# Editing a nanobody against a Pseudoalteromonas orphan protein

The surface covered by this nanobody was a patch of helices and an adjoining loop on an orphan protein from Pseudoalteromonas. It offered a tyrosine, an isoleucine and cysteines to pack against, with polar and charged side chains around them.

The target sequence: MRILIVAAVIIAAYLGYQHFDNQTRQNAFNTLLETIDVQPINQFELKQSLNTQVEARCQAIGTDETNLEKMEECLNLIHTYQDECELQIFRLAPVEFDNGSEAIDYGKRYQKCVLSNQFAYLVDTKTI

The starting nanobody: EVQLVESGGGLVQAGGSLRLSCVASGITLSDFANAWYRQPPGNERDWVATIRGGNTEYADSVKGRFTVSRDNAKNTLYLQMNSLEPEDTATYYCWDIIEDIWGQGTLVTVSS

Computed backbone of the complex, before any changes:
Amino acid sequence: MRILIVAAVIIAAYLGYQHFDNQTRQNAFNTLLETIDVQPINQFELKQSLNTQVEARCQAIGTDETNLEKMEECLNLIHTYQDECELQIFRLAPVEFDNGSEAIDYGKRYQKCVLSNQFAYLVDTKTI
Amino acid sequence: EVQLVESGGGLVQAGGSLRLSCVASGITLSDFANAWYRQPPGNERDWVATIRGGNTEYADSVKGRFTVSRDNAKNTLYLQMNSLEPEDTATYYCWDIIEDIWGQGTLVTVSS
């Protein structure tokens, strides 16, 4: 009984930390988008932030839906398609982004490119 | 002006087949990532099939019965639907994922 209680507490603490970490990464990206009009970012910075964001959305499947198999499938899609989707979506993108609406458009198109199959519900959100 | 126009929908008996077409105009259909979705009456839009980088992926409910393909010379995306079931009744939409453009849909009704 004590071993099962300790294991349950450890598991719950780990899941709570992962949920908080995923939310923090998603919020940081949205904050970045809100400041682009004041402090422009280069294309490389935007791509790095987008990759972190899509990974956080896949990882949330493991914590919020409690489905590690589906989470791993989601992460595998990102690793399979991220290079091709970056190339296709950003082929005509500016070197530097100084317009938040434009950066959001590229971000949404990138996320839809990577997560368009059974994970499309992760992209159809109010935020990128 | 870019448009995607679906066609080939209609009424068909269970066990029958239909081929849907999605023709792009005003732009070349992107050759990396395209998809079919469907919206059953009174329900949300569901993923059906994706063709991406030479790979095809299918929802479990249609795997083995539906085939997505693309003919770049005709600027057309296809969905071949075989062994149709009443549960396949829906409005079918094509999607150019790269340009993020949807068609207006074509209705498929499968009677029992």

Residues are numbered sequentially along each chain, not by an antibody scheme. Every structure and outcome here came from a computed picture of the interface, and nothing was measured at the bench.

At the start, the binder's F32 in CDR1 lay across target Y81, E84, C85, Q88 and C113. CDR2 supplied hydrogen bonds, CDR3 mixed nonpolar packing with salt bridges, and framework W47 rested on target N117 and Q118. This design was the first running best, and each round was compared with the running best of the moment.

## 1. E99D

E99D, in CDR3, left predicted binding about the same. The glutamate had formed a salt bridge with target R91, and the shorter aspartate still reached it. Binder E57 also gained a hydrogen bond to target S116, with no evident benefit. The edit was not kept.

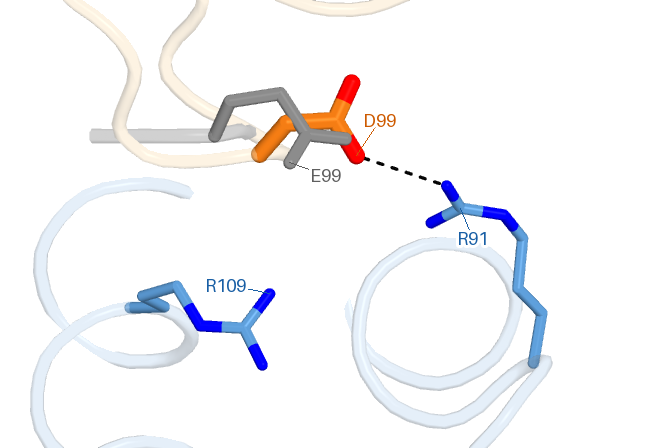
E99D is shown with the old side chain in gray, the new one in orange, and target R91 and R109 in blue. In every panel, a dashed line is a polar contact in that particular model; the text counts only contacts that most of the models share.

## 2. R52F

With R52F, in CDR2, predicted affinity hardly moved. The arginine had leaned on target Y81 and hydrogen-bonded to the backbone of C113 and V114. Phenylalanine could not make those bonds, but its ring covered target Y81, E84, C85 and C113. Broader packing may have paid for the lost polar contacts. The starting design stayed.

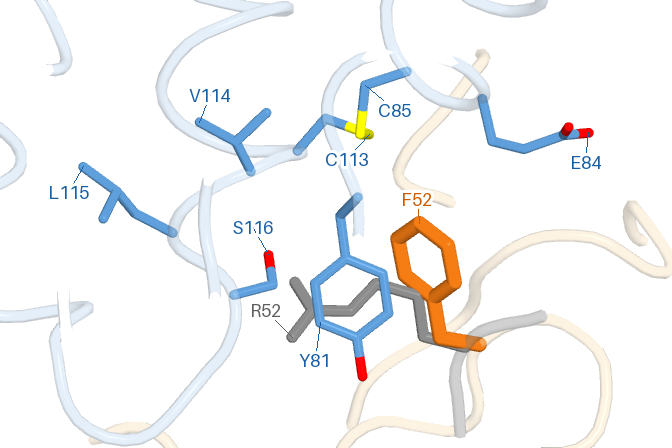
R52F is shown among target Y81, E84, C85, C113 and V114.

## 3. R52W/I98Y

R52W/I98Y made predicted binding much weaker. Binder R52 had bonded to the target backbone, while I98 in CDR3 had sat against target Q88 and I89. With larger aromatics at both positions, the nanobody could not be placed reliably. Crowding was one possibility, but neither edit could be singled out, and both were dropped.

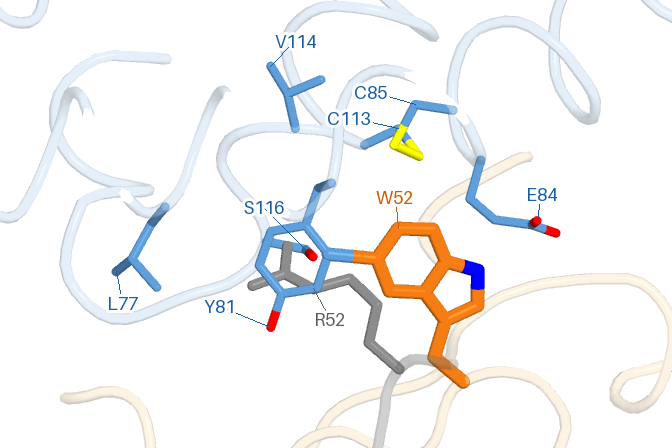
R52W, one edit of the pair, appears near target L77, Y81, E84 and C113.

## 4. I97P

The modelled interface deteriorated with I97P, in CDR3. Isoleucine had rested on target C113, whereas proline only grazed target I89. Next door, binder I98 lost its backbone hydrogen bond to target R109, and binder F32 lost touch with target Q88. Proline restricts the backbone, so it may have bent the loop away from its earlier fit. Isoleucine was retained.

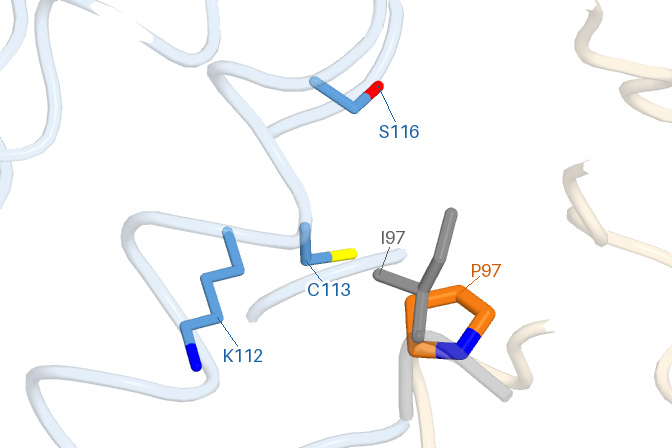
I97P is drawn beside target K112, C113 and S116.

## 5. R52W/D100Y

R52W/D100Y was predicted to destabilize the complex severely. The pair removed both the arginine that bonded to the target backbone and the CDR3 aspartate that paired with target K112. No dependable arrangement emerged, so there were no new contacts to read. Tryptophan at 52 had now featured in two large setbacks, though never alone. Neither edit was kept.

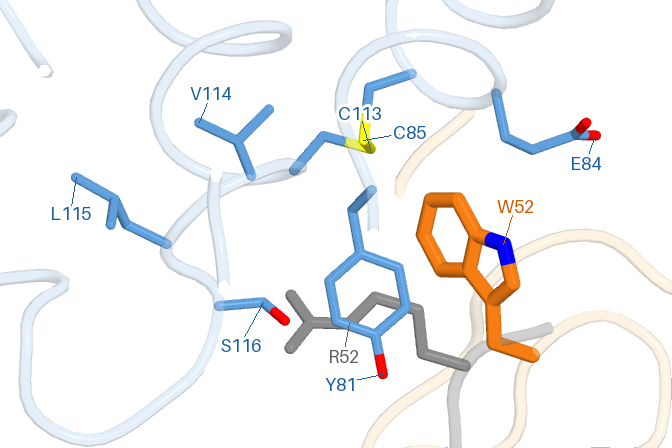
The R52W edit of this pair is shown with target Y81, E84, C85, C113 and S116.

## 6. E99Q

E99Q made no appreciable difference to predicted affinity. Replacing the acid with a neutral amide gave up the salt bridge to target R91 and left only a glancing contact with target R109. That bridge apparently contributed little, as often happens when water competes for charged groups. The running best did not change.

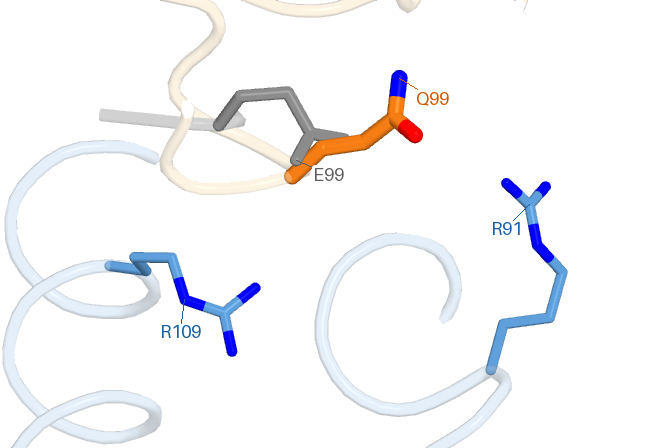
E99Q appears alongside target R91 and R109.

## 7. F32R/D100E

Predicted binding was weaker after F32R/D100E. Where the phenylalanine had spanned the patch around target C85 and C113, arginine found no lasting partner. Glutamate at binder position 100 kept the salt bridge to target K112 and also touched R109, but the binder lost its backbone bond to R109 and its bridge to R91. Either edit could have contributed, and both were discarded.

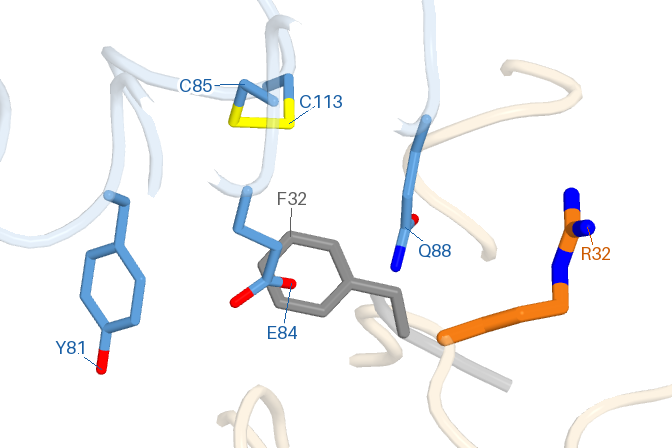
F32R, one of the two edits, is shown against target Y81, E84, C85, Q88 and C113.

## 8. F32W/R52S

F32W/R52S lowered predicted affinity sharply. Both original side chains had met target Y81 and C113, so the pair enlarged one residue and shrank another over the same patch. The variant's position on the target was too uncertain for contacts to explain the loss, and it was set aside.

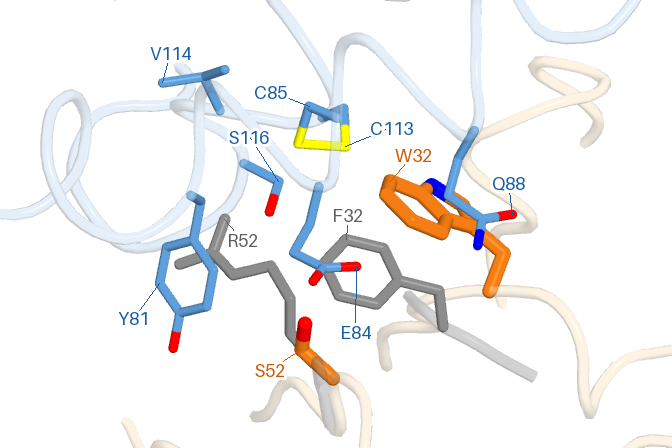
F32W/R52S is laid onto the earlier design's pose, near target Y81, E84, Q88 and C113.

## 9. G54D

G54D, in CDR2, left the modelled interface about as good as before. Neither glycine nor aspartate made a persistent contact with the target, so the added charge probably faced solvent. The edit was not carried forward.

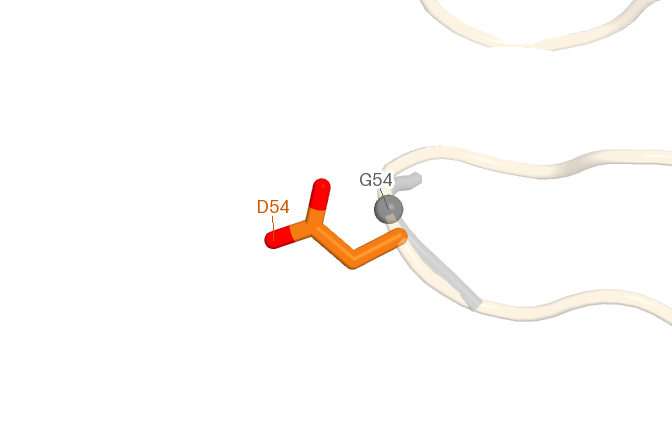
G54D is shown with no target residue close enough to be drawn.

## 10. D100E

On its own, D100E was predicted to destabilize the complex. The salt bridge to target K112 survived, yet binder F32 lost contact with target E84 and C113, and binder N55 lost its hydrogen bond to target Y81. Fitting an extra methylene into the same ion pair may have nudged the other loops out of place. This also meant that the loss in round 7 could not simply be assigned to F32R. Aspartate stayed.

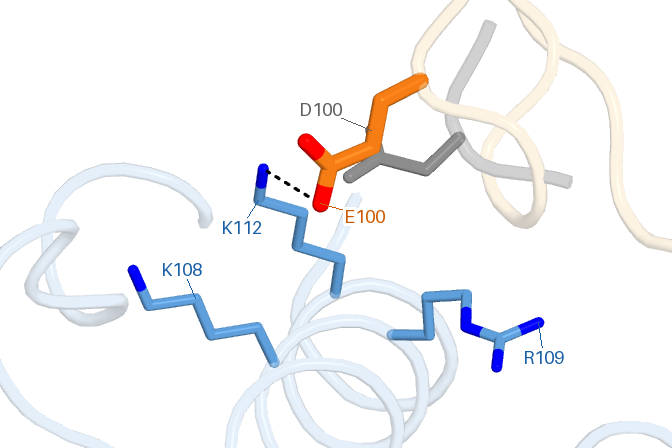
D100E is drawn with target K108, R109 and K112.

## 11. I98L

With I98L, predicted binding was stronger. Isoleucine had contacted target Q88 and I89, with a backbone hydrogen bond to R109; leucine lay against Q88 and R91 without that bond. Elsewhere, binder framework Y37 gained a hydrogen bond to the backbone of target N117, while binder N55 lost its bond to target Y81.

Leucine is the same size as isoleucine but branches one carbon farther from the backbone, which may have let the nanobody settle differently and engage its framework. The I98L design became the running best.

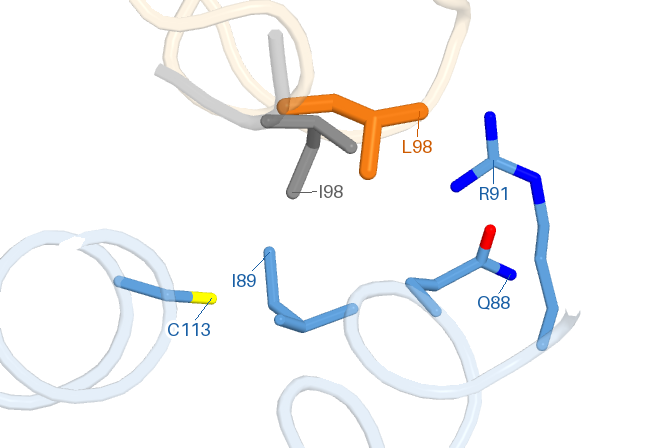
I98L is shown among target Q88, I89, R91 and C113.

## 12. A33L

A33L, in CDR1, lowered predicted affinity. Alanine had made no regular contact, and leucine reached target C113. Other contacts appeared too, but binder Y37 lost both its bond to target N117 and its packing on A120, and binder T50 switched its hydrogen bond from N117 to the backbone of S116. The added bulk seemed to disturb more useful contacts than it created, and the edit was dropped.

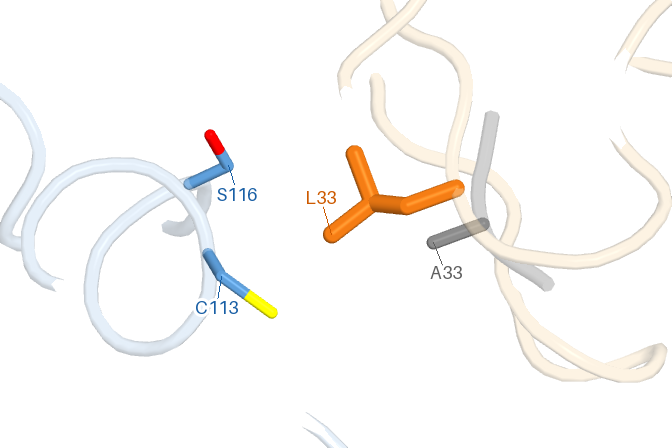
A33L appears next to target C113 and S116.

## 13. E57D

Predicted binding held roughly steady with E57D, in CDR2. In the running best, the glutamate had hydrogen-bonded to target Y81 and N117 and lain against the Y81 side chain. Aspartate kept only the bond to N117, suggesting that reaching Y81 from here was dispensable. Glutamate remained.

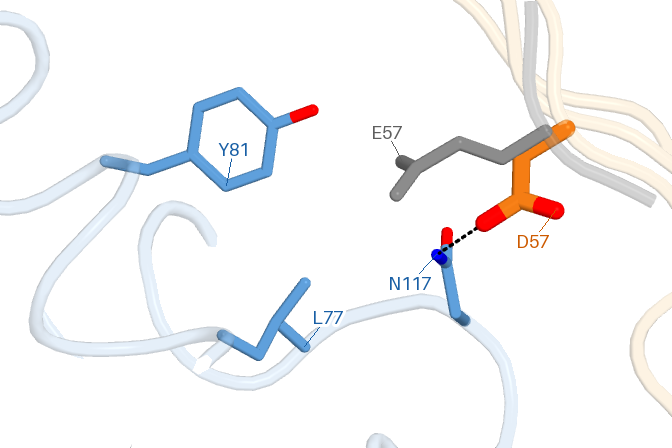
E57D is drawn near target L77, Y81 and N117.

## 14. T50L/R52L

The modelled interface deteriorated greatly under T50L/R52L. These CDR2 residues had supplied hydrogen bonds, T50 to target N117 and R52 to target S116 and the C113 backbone. Leucine side chains can make none, and no trustworthy placement was found. Stripping both polar groups may have been too costly, although round 2 had shown that a ring could stand in for the arginine. The pair was rejected.

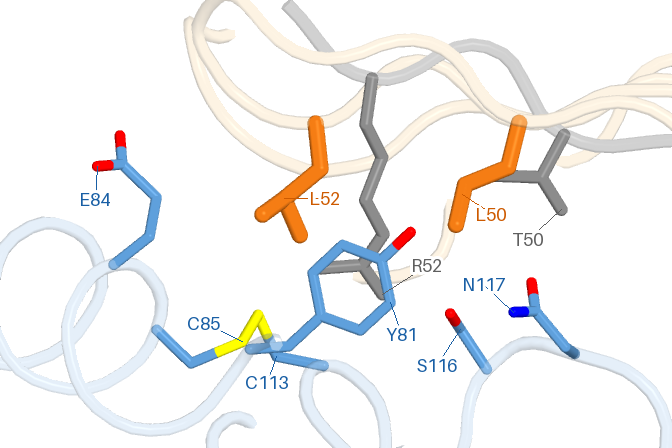
T50L/R52L is shown with target Y81, C113, S116 and N117.

## 15. F32Y/L98Y

F32Y/L98Y produced about the same predicted affinity. Binder position 32 gave up its packing on target E84, C85, Q88 and C113, and merely brushed R91. Meanwhile, the tyrosine at binder position 98 covered E84, Q88 and C113, hydrogen-bonded to E84, and made a backbone bond to R109. One ring appeared to have taken over the other's territory, for an even trade. The I98L design remained the running best.

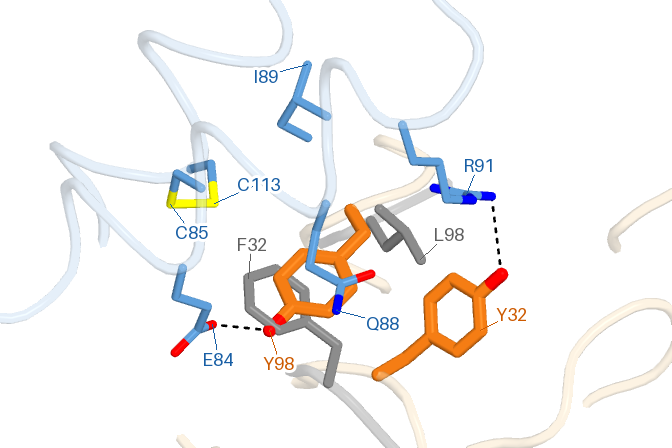
F32Y/L98Y appears among target E84, C85, Q88, R91 and C113.

## 16. F32Y/E99Q

F32Y/E99Q was predicted to stabilize the complex. Tyrosine kept most of the phenylalanine's packing, on target E84, Q88 and C113, while glutamine surrendered the R91 salt bridge and had no consistent partner. Binder I97 also lost contact with target C113.

The gains lay toward the target's C-terminal end: binder Y37 met target T127, binder R45 met K126, and binder W95 met A120. That wider footprint may explain the improvement. E99Q had been neutral in an earlier background and F32Y was never tried alone, so the credit belonged to the pair. Both joined I98L in the running best.

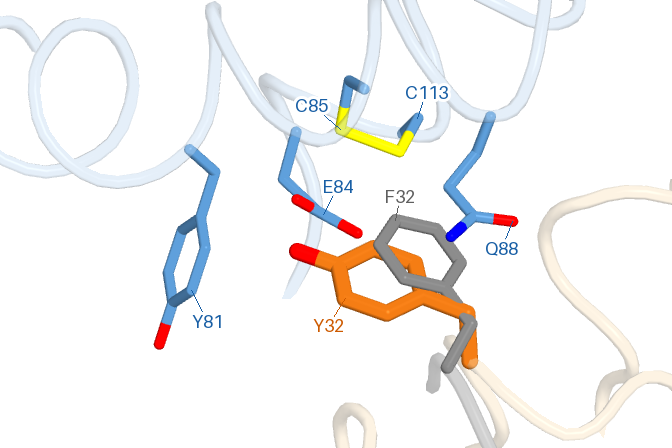
F32Y, one edit of the pair, is drawn against target Y81, E84, C85, Q88 and C113.

## 17. L98I

L98I, a return to the original residue, made predicted binding far weaker. Locally, little seemed amiss: isoleucine touched target Q88, I89 and C113, as leucine had in the running best, and regained the backbone bond to R109. But the nanobody shifted on the target, and binder Y37 lost its contacts with target N117, A120 and T127. As in round 11, branching at 98 seemed to influence how the framework sat. Leucine stayed.

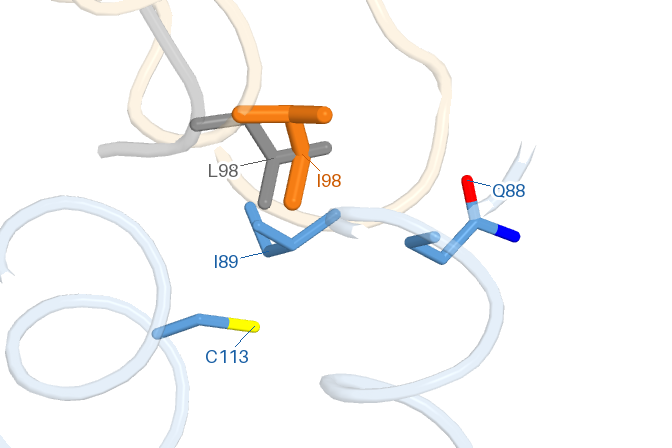
L98I is shown beside target Q88, I89 and C113.

## 18. I97L/L98V

Predicted affinity was lower with I97L/L98V. Binder I97 had rested on target K112, whereas leucine only skimmed it and its neighbours. The smaller valine at 98 kept target I89 and made the backbone bond to R109, but lost Q88 and C113. Framework packing on target K126 and T127 also thinned. Valine branches near the backbone as isoleucine does, which fitted the earlier pattern, although the two edits could not be separated. Neither was kept.

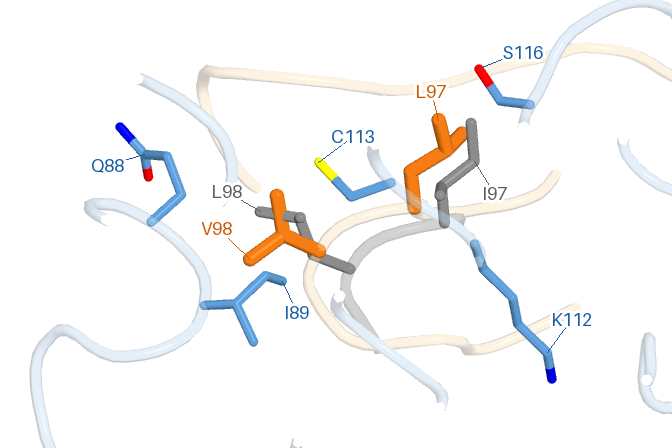
I97L/L98V is drawn with target Q88, I89, K112, C113 and S116.

## 19. L98H

L98H caused the modelled interface to deteriorate sharply. Histidine retained target Q88 and I89 and added a hydrogen bond to E84, but lost C113. Binder R52 even gained a salt bridge to target E84. However, the contacts with target A120, K126 and T127 acquired in round 16 disappeared, and the new interactions apparently could not compensate. The edit was discarded.

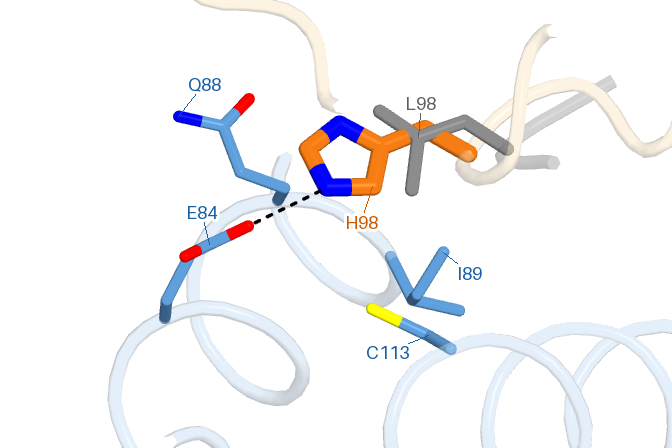
L98H appears among target E84, Q88, I89 and C113.

## The overall best and what this target wants

The overall best was the design from round 16, carrying F32Y/I98L/E99Q. Its predicted binding was far stronger than that of the start, and its interface was modelled with confidence.

The final sequence: EVQLVESGGGLVQAGGSLRLSCVASGITLSDYANAWYRQPPGNERDWVATIRGGNTEYADSVKGRFTVSRDNAKNTLYLQMNSLEPEDTATYYCWDILQDIWGQGTLVTVSS

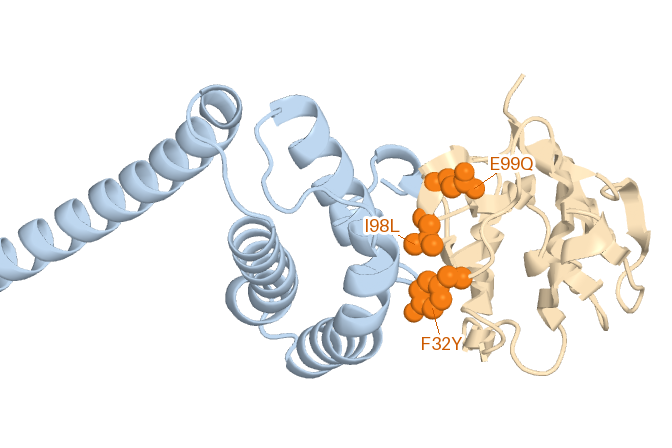
The whole final complex shows the target in pale blue and the binder in pale orange, with the F32Y/I98L/E99Q side chains as orange spheres.

The predictions favored an aromatic ring at binder position 32, over target E84, Q88 and C113, together with leucine at 98 against Q88, I89 and C113. Nearby, they preferred isoleucine to proline at binder position 97, and aspartate to glutamate at 100, opposite target K112. Position 99 needed no charge. In CDR2, either arginine or phenylalanine served at 52 against target Y81, while polar side chains at 50 and 57 bonded to target N117. Binder Y37, R45, W47, W95 and W102, never edited, extended the interface along the target's C-terminal stretch.

The predictions disfavored leucine at binder position 33, isoleucine or histidine at 98, and every paired edit that replaced R52. Above all, they favored loop side chains that fitted the helical patch while leaving the framework seated, since an extra local contact did not make up for losing that broader fit.